# Designing a nanobody against Immunity protein 7

The helical face of Immunity protein 7 from Listeria booriae sets acidic side chains beside methionine and aromatic rings. A binder has to cover greasy surface there without stranding the nearby charges away from water.

Target sequence: MLELHGWITVREPYEYDDDDDDFLDDIVKNVELMIQGFNWGSGILQLNYFNGIPTITIAIQSNRKTSEVSDVFELCEYLKINASGSYGLIYMHDDEDLEGNQNNFIAYILARGELRQEIDTYLSPCIPRIEK

Starting nanobody (VHH): QVQLVESGGGLVQAGGSLRLSCAASGSIASMNSVGWYRQAPGKQREVVATSWRAGVTIYADSVKGRFTISRDNDKNTVDLQMNNLKPEDTADYYCRARRLISPPGSEVYWGQGTQVTVSS

Folding the sequences together gives this model.
């Protein structure tokens, strides 16, 4: 079982504070093309404007690790390079993880042109039952 | 461990065409993205075109409609067809490939570059 939930606020690079408002629109067009090209048959990968703010919404629930996970991290790579002001959180659990994380939720934090990884300390996908 | 070698650069007149080719020593089909970047003298390296695994191609606005990226998994090449070239396209052109190894980790490969000069 694989579960992934996330959101990303799309922003132009930090160094783009000039008079070219069209740069964010170009980033959004590219993101929409990527989403369309991934052509997900299930789950959620959408860009919508909420209160004028372009936001990517992501949800995967799958029995097996799929190409959709790779698509999410490809999108993150695009944003790291071309839209480094973007920020968001991707929260994932893969019970077949080969890197030892099969019993943990992992948070992937996109911010400041970086994607960091942290083990979640609040939730466990396997909640032990202890009888008293 | 993957080597990328660019070819096809040269001198061309404005309005002309060139085709750049990037040959990989490893599998292009295994790459999450492959693409072309360029760097003009005194400027930062910029993305020109990227082919993502899902069949999505993304172009810089300055080259849309003039440049076409294509991938050939059988020949292990990534080509950039450049039409209607302008002096502003003068730059060193670099092939780049990225393979996702364990999300978010990836391996990035660069070629050594090929120079394109567009004269007016």
């Amino acid at each position: 079982m694989l579960e992934l939930h996330g959101w990303i606020t799309v922003r132009e690079p930090y160094e783009y504070d000039d008079d070219d408002d069209d740069f964010l629109d170009d980033i959004v067009k590219n993101v929409e093309l990527m989403i369309q090209g991934f052509n997900w048959g299930s789950g959620i990968l959408q860009l919508n404007y909420f209160n004028g703010i372009p936001t990517i919404t992501i949800a995967i629930q799958s029995n097996r690790k799929t190409s959709e996970v790779s698509d999410v991290f490809e999108l993150c790579e695009y944003l790291k390079i071309n839209a480094s002001g973007s920020y968001g959180l991707i929260y994932m659990h893969d019970d077949e993880d080969l890197e030892g994380n099969q019993n943990n939720f992992i948070a992937y934090i996109l911010a400041r042109g970086e994607l960091r990884q942290e083990i979640d300390t609040y939730l466990s996908p396997c909640i032990p039952r202890i009888e008293k | 461990q993957v080597q990328l070698v660019e070819s096809g650069g040269g001198l061309v007149q404005a309005g002309g065409s060139l085709r750049l080719s990037c040959a990989a020593s490893g599998s292009i089909a295994s790459m999450n993205s492959v693409g072309w970047y360029r760097q003009a003298p005194g400027k930062q390296r910029e993305v020109v075109a990227t082919s993502w695994r899902a069949g999505v191609t993304i172009y810089a606005d300055s080259v849309k409609g003039r440049f076409t990226i294509s991938r050939d998994n059988d020949k292990n090449t990534v080509d950039l067809q450049m039409n209607n070239l302008k002096p502003e396209d003068t730059a060193d052109y670099y092939c780049r490939a990225r393979r996702l190894i364990s999300p978010p980790g990836s391996e990035v490969y660069w070629g050594q570059g090929t120079q394109v000069t567009v004269s007016s």

All structures and binding outcomes here were computed, and none was measured. Numbering runs sequentially along each chain, not by an antibody scheme. A script chose the substitutions, all in the binder, and each variant was built on and compared with the current lead, initially the starting design.

## CDR1, CDR2 and the tip of CDR3

V56F replaced a CDR2 valine that lay against target L33 and M34. With it, the binder was predicted to grip about the same. The ring reached target M34, G37 and F38, but binder N32 lost its hydrogen bond to target S70, so gains and losses may have cancelled.

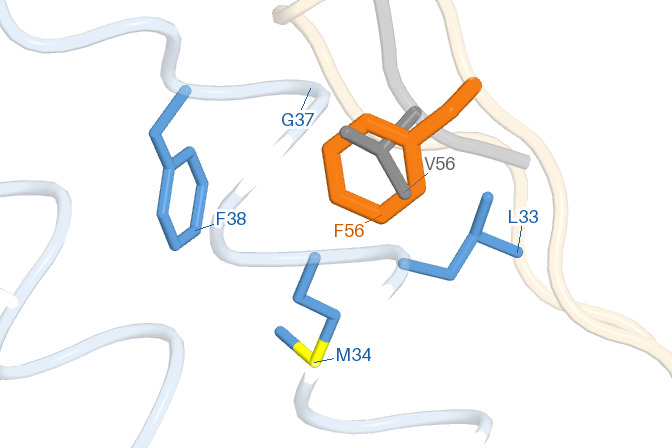
V56F beside target L33, M34, G37 and F38, with the old side chain gray, the new one orange and target residues blue. The close-ups each come from a single predicted structure, whose polar contacts are dashed; a bond that most other predictions lack is treated as absent in the text.

N32E changed the CDR1 asparagine that hydrogen-bonded to target S70 and touched E74. The predicted verdict was a loss. No reliable binding pose emerged, though repulsion between the new carboxylate and target E74 is a plausible cause.

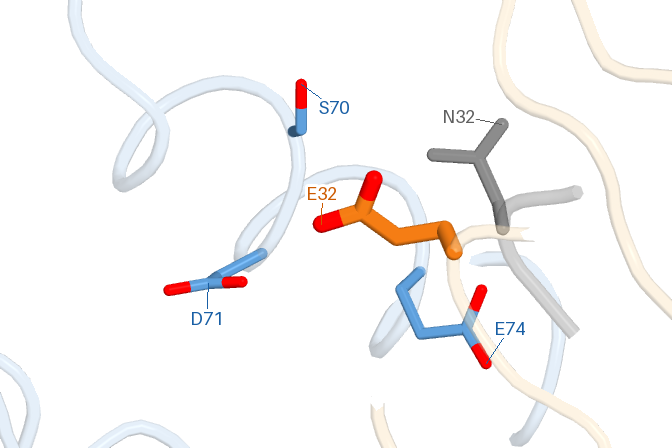
N32E near target S70, D71 and E74.

V56K+P104Y altered the valine on target L33 and M34 and a CDR3 proline on target Y108 and L115. This variant was expected to bind far less strongly. It could not be placed with confidence, and either substitution might have been responsible.

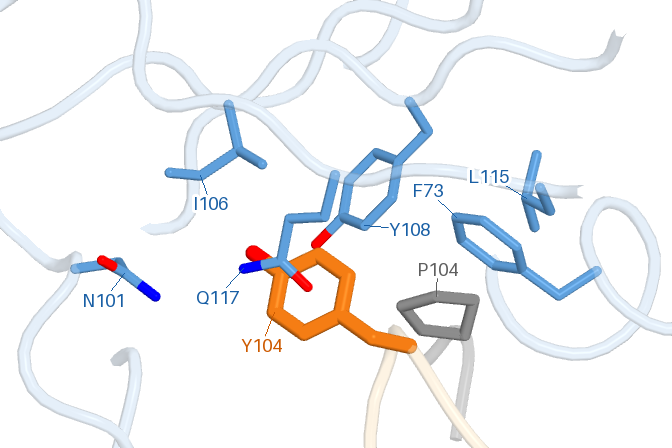
P104Y laid onto the current lead's pose, near target Y108, L115 and Q117.

W52K+R53V replaced a tryptophan resting on target M34, E74 and Y78 and an arginine whose backbone hydrogen-bonded to E74. The modelled grip was far worse. No trustworthy pose was found; losing the broad indole surface may have mattered, but that change was not isolated.

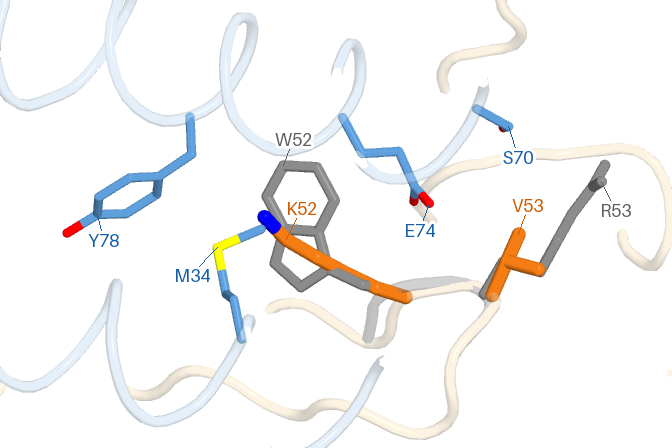
W52K+R53V laid onto the current lead's pose, with target M34, S70, E74 and Y78.

R53Q+Y59W changed that same arginine and a tyrosine with no stable target contact. The computed verdict was neutral. Neither new residue held onto the target, suggesting that the arginine was dispensable in this pose.

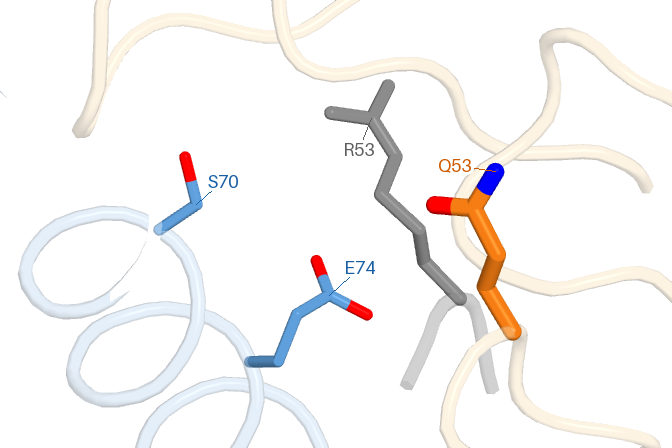
R53Q near target S70 and E74.

S33R+V56P replaced a serine that grazed target E74 and the valine on target L33 and M34. Binding was predicted to weaken. The variant had no dependable pose, leaving open whether arginine crowded the interface or proline distorted CDR2. The starting design remained the current lead.

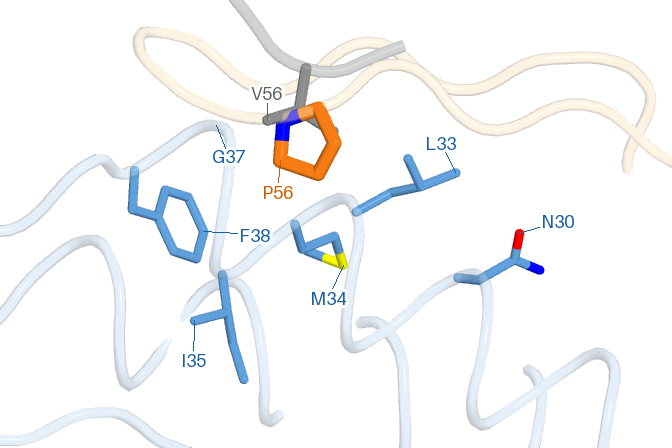
V56P laid onto the current lead's pose, near target N30, L33 and M34.

## CDR3 at target E77

R98K exchanged an arginine that lay against target E77 and formed a salt bridge with it. With lysine, the binder was predicted to grip far better, and this became the current lead. Lysine kept both interactions despite the like charge of target K80 nearby. Elsewhere, binder W52 reached target I81 and binder R53 gained packing and a salt bridge with target E74, while CDR3 gave up some packing. The slimmer cation may have let CDR2 settle more closely against the helices.

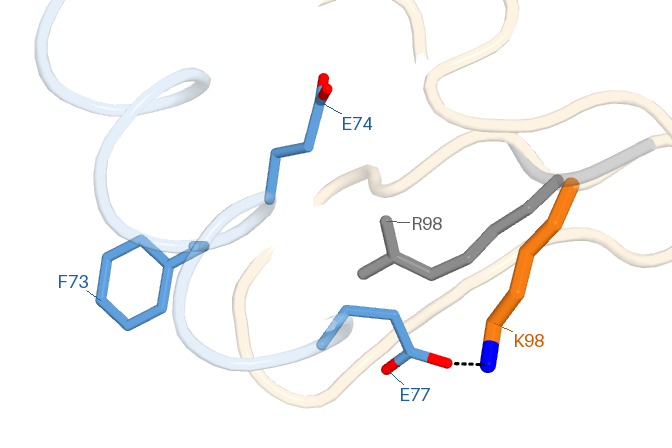
R98K with target F73, E74 and E77.

## CDR2 along the helices

I58P replaced an isoleucine that now rested on target Y78. The prediction came out neutral, and the substitution was not kept. Proline only brushed target Y78 and N82, suggesting that a bulky side chain added little here.

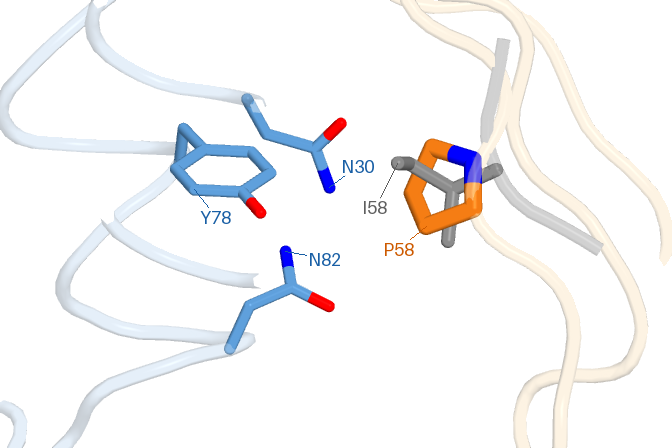
I58P near target N30, Y78 and N82.

A54N enlarged an alanine that nestled against target M34 and F38, its backbone hydrogen-bonded to E74. The variant was expected to bind far less strongly. Asparagine kept the packing and bonded to the backbone of target M34, but the E74 bond disappeared, as did binder R53's packing on E74. This spot probably has little room for a larger, polar group.

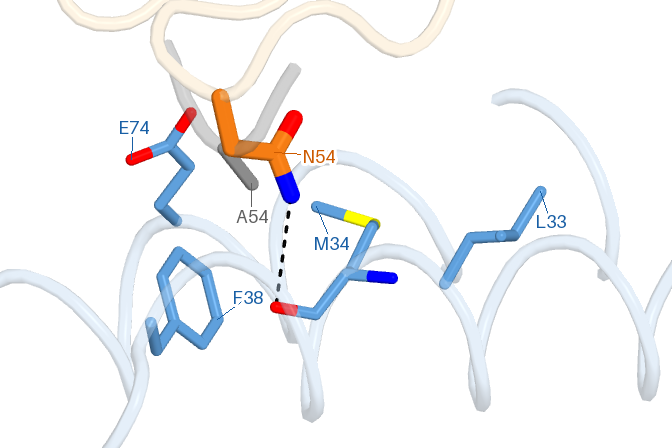
A54N among target L33, M34, F38 and E74.

T57S+I58T changed a threonine with no lasting target contact and the isoleucine on target Y78. The modelled grip improved, and both were carried forward. Binder S57 stayed off the target and T58 still touched target Y78. Binder P103 gained a backbone hydrogen bond to target Y108, while binder R53 lost its packing on E74. These contacts do not clearly explain the gain.

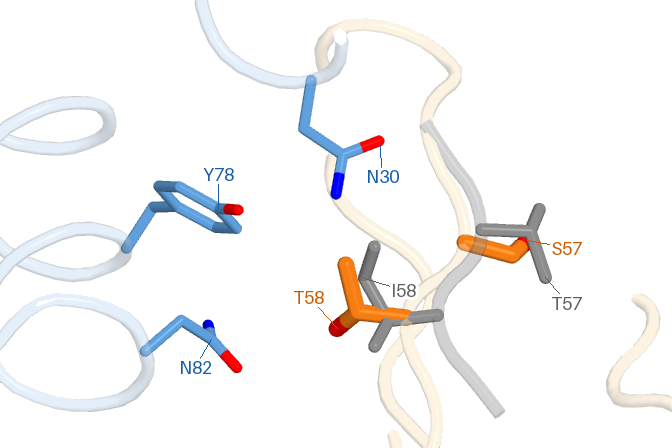
T57S+I58T near target N30, Y78 and N82.

## Around target E77 and the strands

R96K altered a CDR3 arginine that by now only skimmed target E77. The computed verdict was neutral, so the current lead stood. Lysine made no steady contact, and there had probably been little to lose.

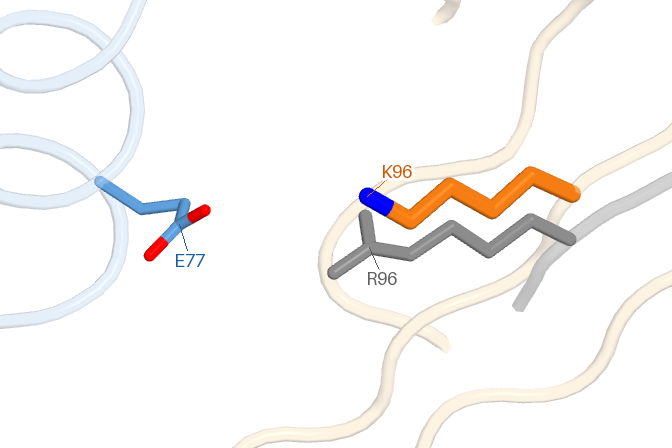
R96K near target E77.

S33L+P104L replaced a serine that now lacked a stable contact and a proline that touched target Q117. The binder was predicted to bind more strongly, and the pair joined the current lead. Binder L33 leaned on target E77, while L104 spread across target Y108, L115, R116 and Q117. The added nonpolar coverage apparently outweighed the loss of binder K98's packing on E77 and P103's backbone hydrogen bond. K98 also no longer sat near target K80. Neither leucine can be credited alone.

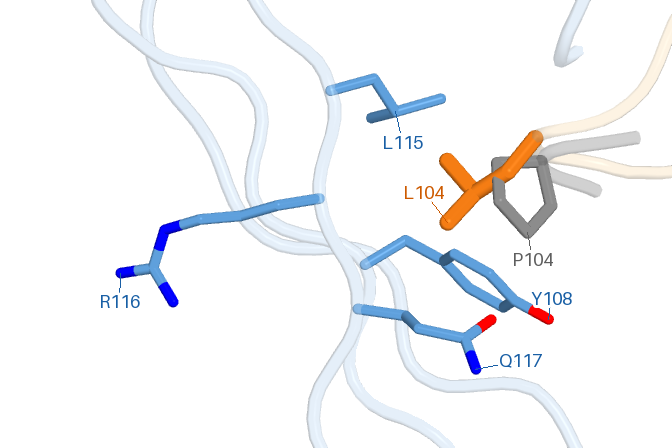
P104L with target Y108, L115, R116 and Q117.

## Across the CDR2 and CDR3 footprint

A54L+L100Y changed the alanine on target M34, F38 and E74 and a leucine on target F73 and E74. The predicted grip was far worse. Binder Y100 kept the packing and added a hydrogen bond to target E77, but L54 touched only target G37. Crowding at position 54 would agree with A54N, although the tyrosine may share the blame.

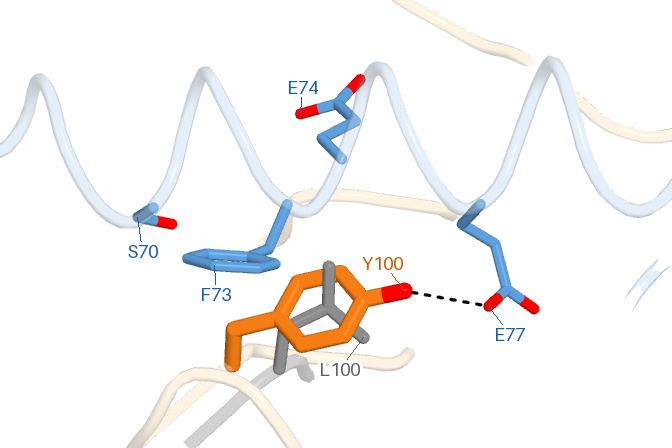
L100Y with target S70, F73, E74 and E77.

L100K+S102H replaced that same leucine and a serine that lightly touched target E99. The modelled result was a loss. Binder K100 formed a salt bridge with target E77, and H102 touched and hydrogen-bonded to target E99. Such polar contacts compete with water and may not have repaid the lost packing on target F73 and E74.

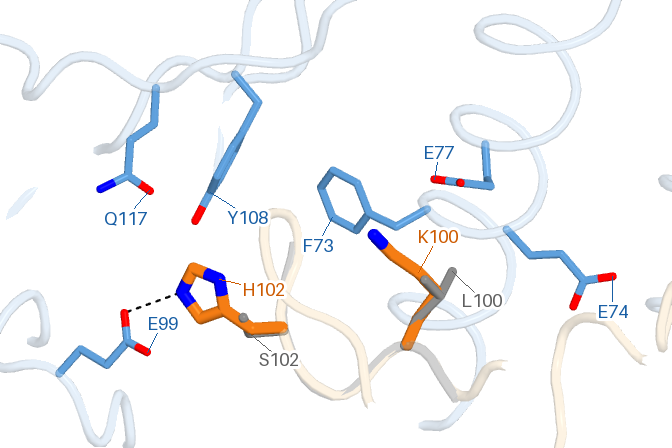
L100K+S102H near target F73, E74, E77 and E99.

W52N+V56M exchanged the tryptophan spanning target M34, E74, E77, Y78 and I81 and the valine on target N30, L33 and M34. Binding was expected to be far weaker. Binder N52 scarcely reached target M34 and E74, whereas M56 lay against target N30, M34 and Y78. Binder L33 lost its packing and A54 its backbone hydrogen bond. Removal of the indole is the likelier cause, though methionine was not tested alone.

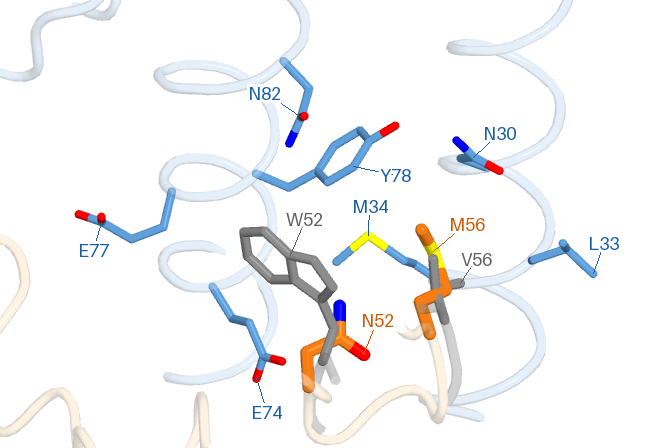
W52N+V56M with target N30, M34, E74, E77 and Y78.

R53E+P103Y changed an arginine now salt-bridged to target D71 and E74 and a proline against target F73 and Y108. With these, the binder was predicted to grip far worse. No convincing pose remained. An acid facing two acids could account for this, as could a bulky ring replacing the proline.

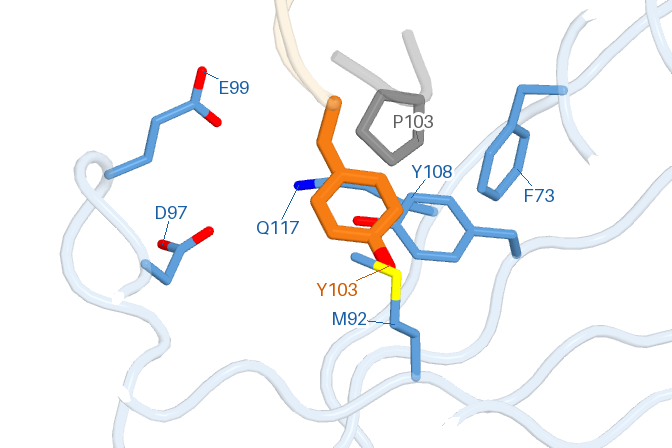
P103Y laid onto the current lead's pose, near target F73, M92 and Y108.

## The whole interface

The best design was S33L+T57S+I58T+R98K+P104L. It was predicted to bind far better than the starting nanobody, with a confidently modelled interface.

Final sequence: QVQLVESGGGLVQAGGSLRLSCAASGSIASMNLVGWYRQAPGKQREVVATSWRAGVSTYADSVKGRFTISRDNDKNTVDLQMNNLKPEDTADYYCRAKRLISPLGSEVYWGQGTQVTVSS

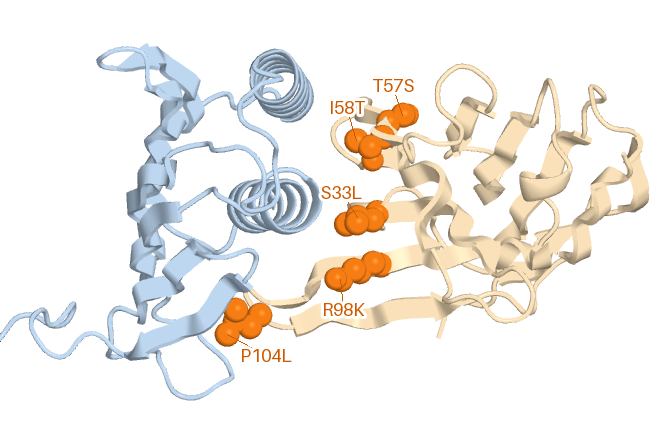
The final complex, with the target pale blue, the binder pale orange and side chains that differ from the start as orange spheres.

On the target's helices, the predictions favored a large aromatic at binder position 52 and a small residue at 54, tucked against target M34 and F38. Positions 56 and 58 were more forgiving, accepting phenylalanine and proline respectively. The target's acids were best met by a neutral hydrogen-bonding residue at 32, arginine at 53 for D71 and E74, and lysine at 98 for E77, the clearest single gain. Nonpolar residues completed the favored interface: leucine at 100 and proline at 103 around target F73, and the jointly introduced leucines at 33 and 104 on target E77 and the strands.

The predictions argued against an acid at 32 and a larger residue at 54. On evidence from paired substitutions only, they also disfavored an acid at 53, polar replacements for W52, lysine or proline at 56, lysine at 100, and tyrosine at 100, 103 or 104. New hydrogen bonds and salt bridges did not rescue variants that disturbed the fit around positions 54 and 100.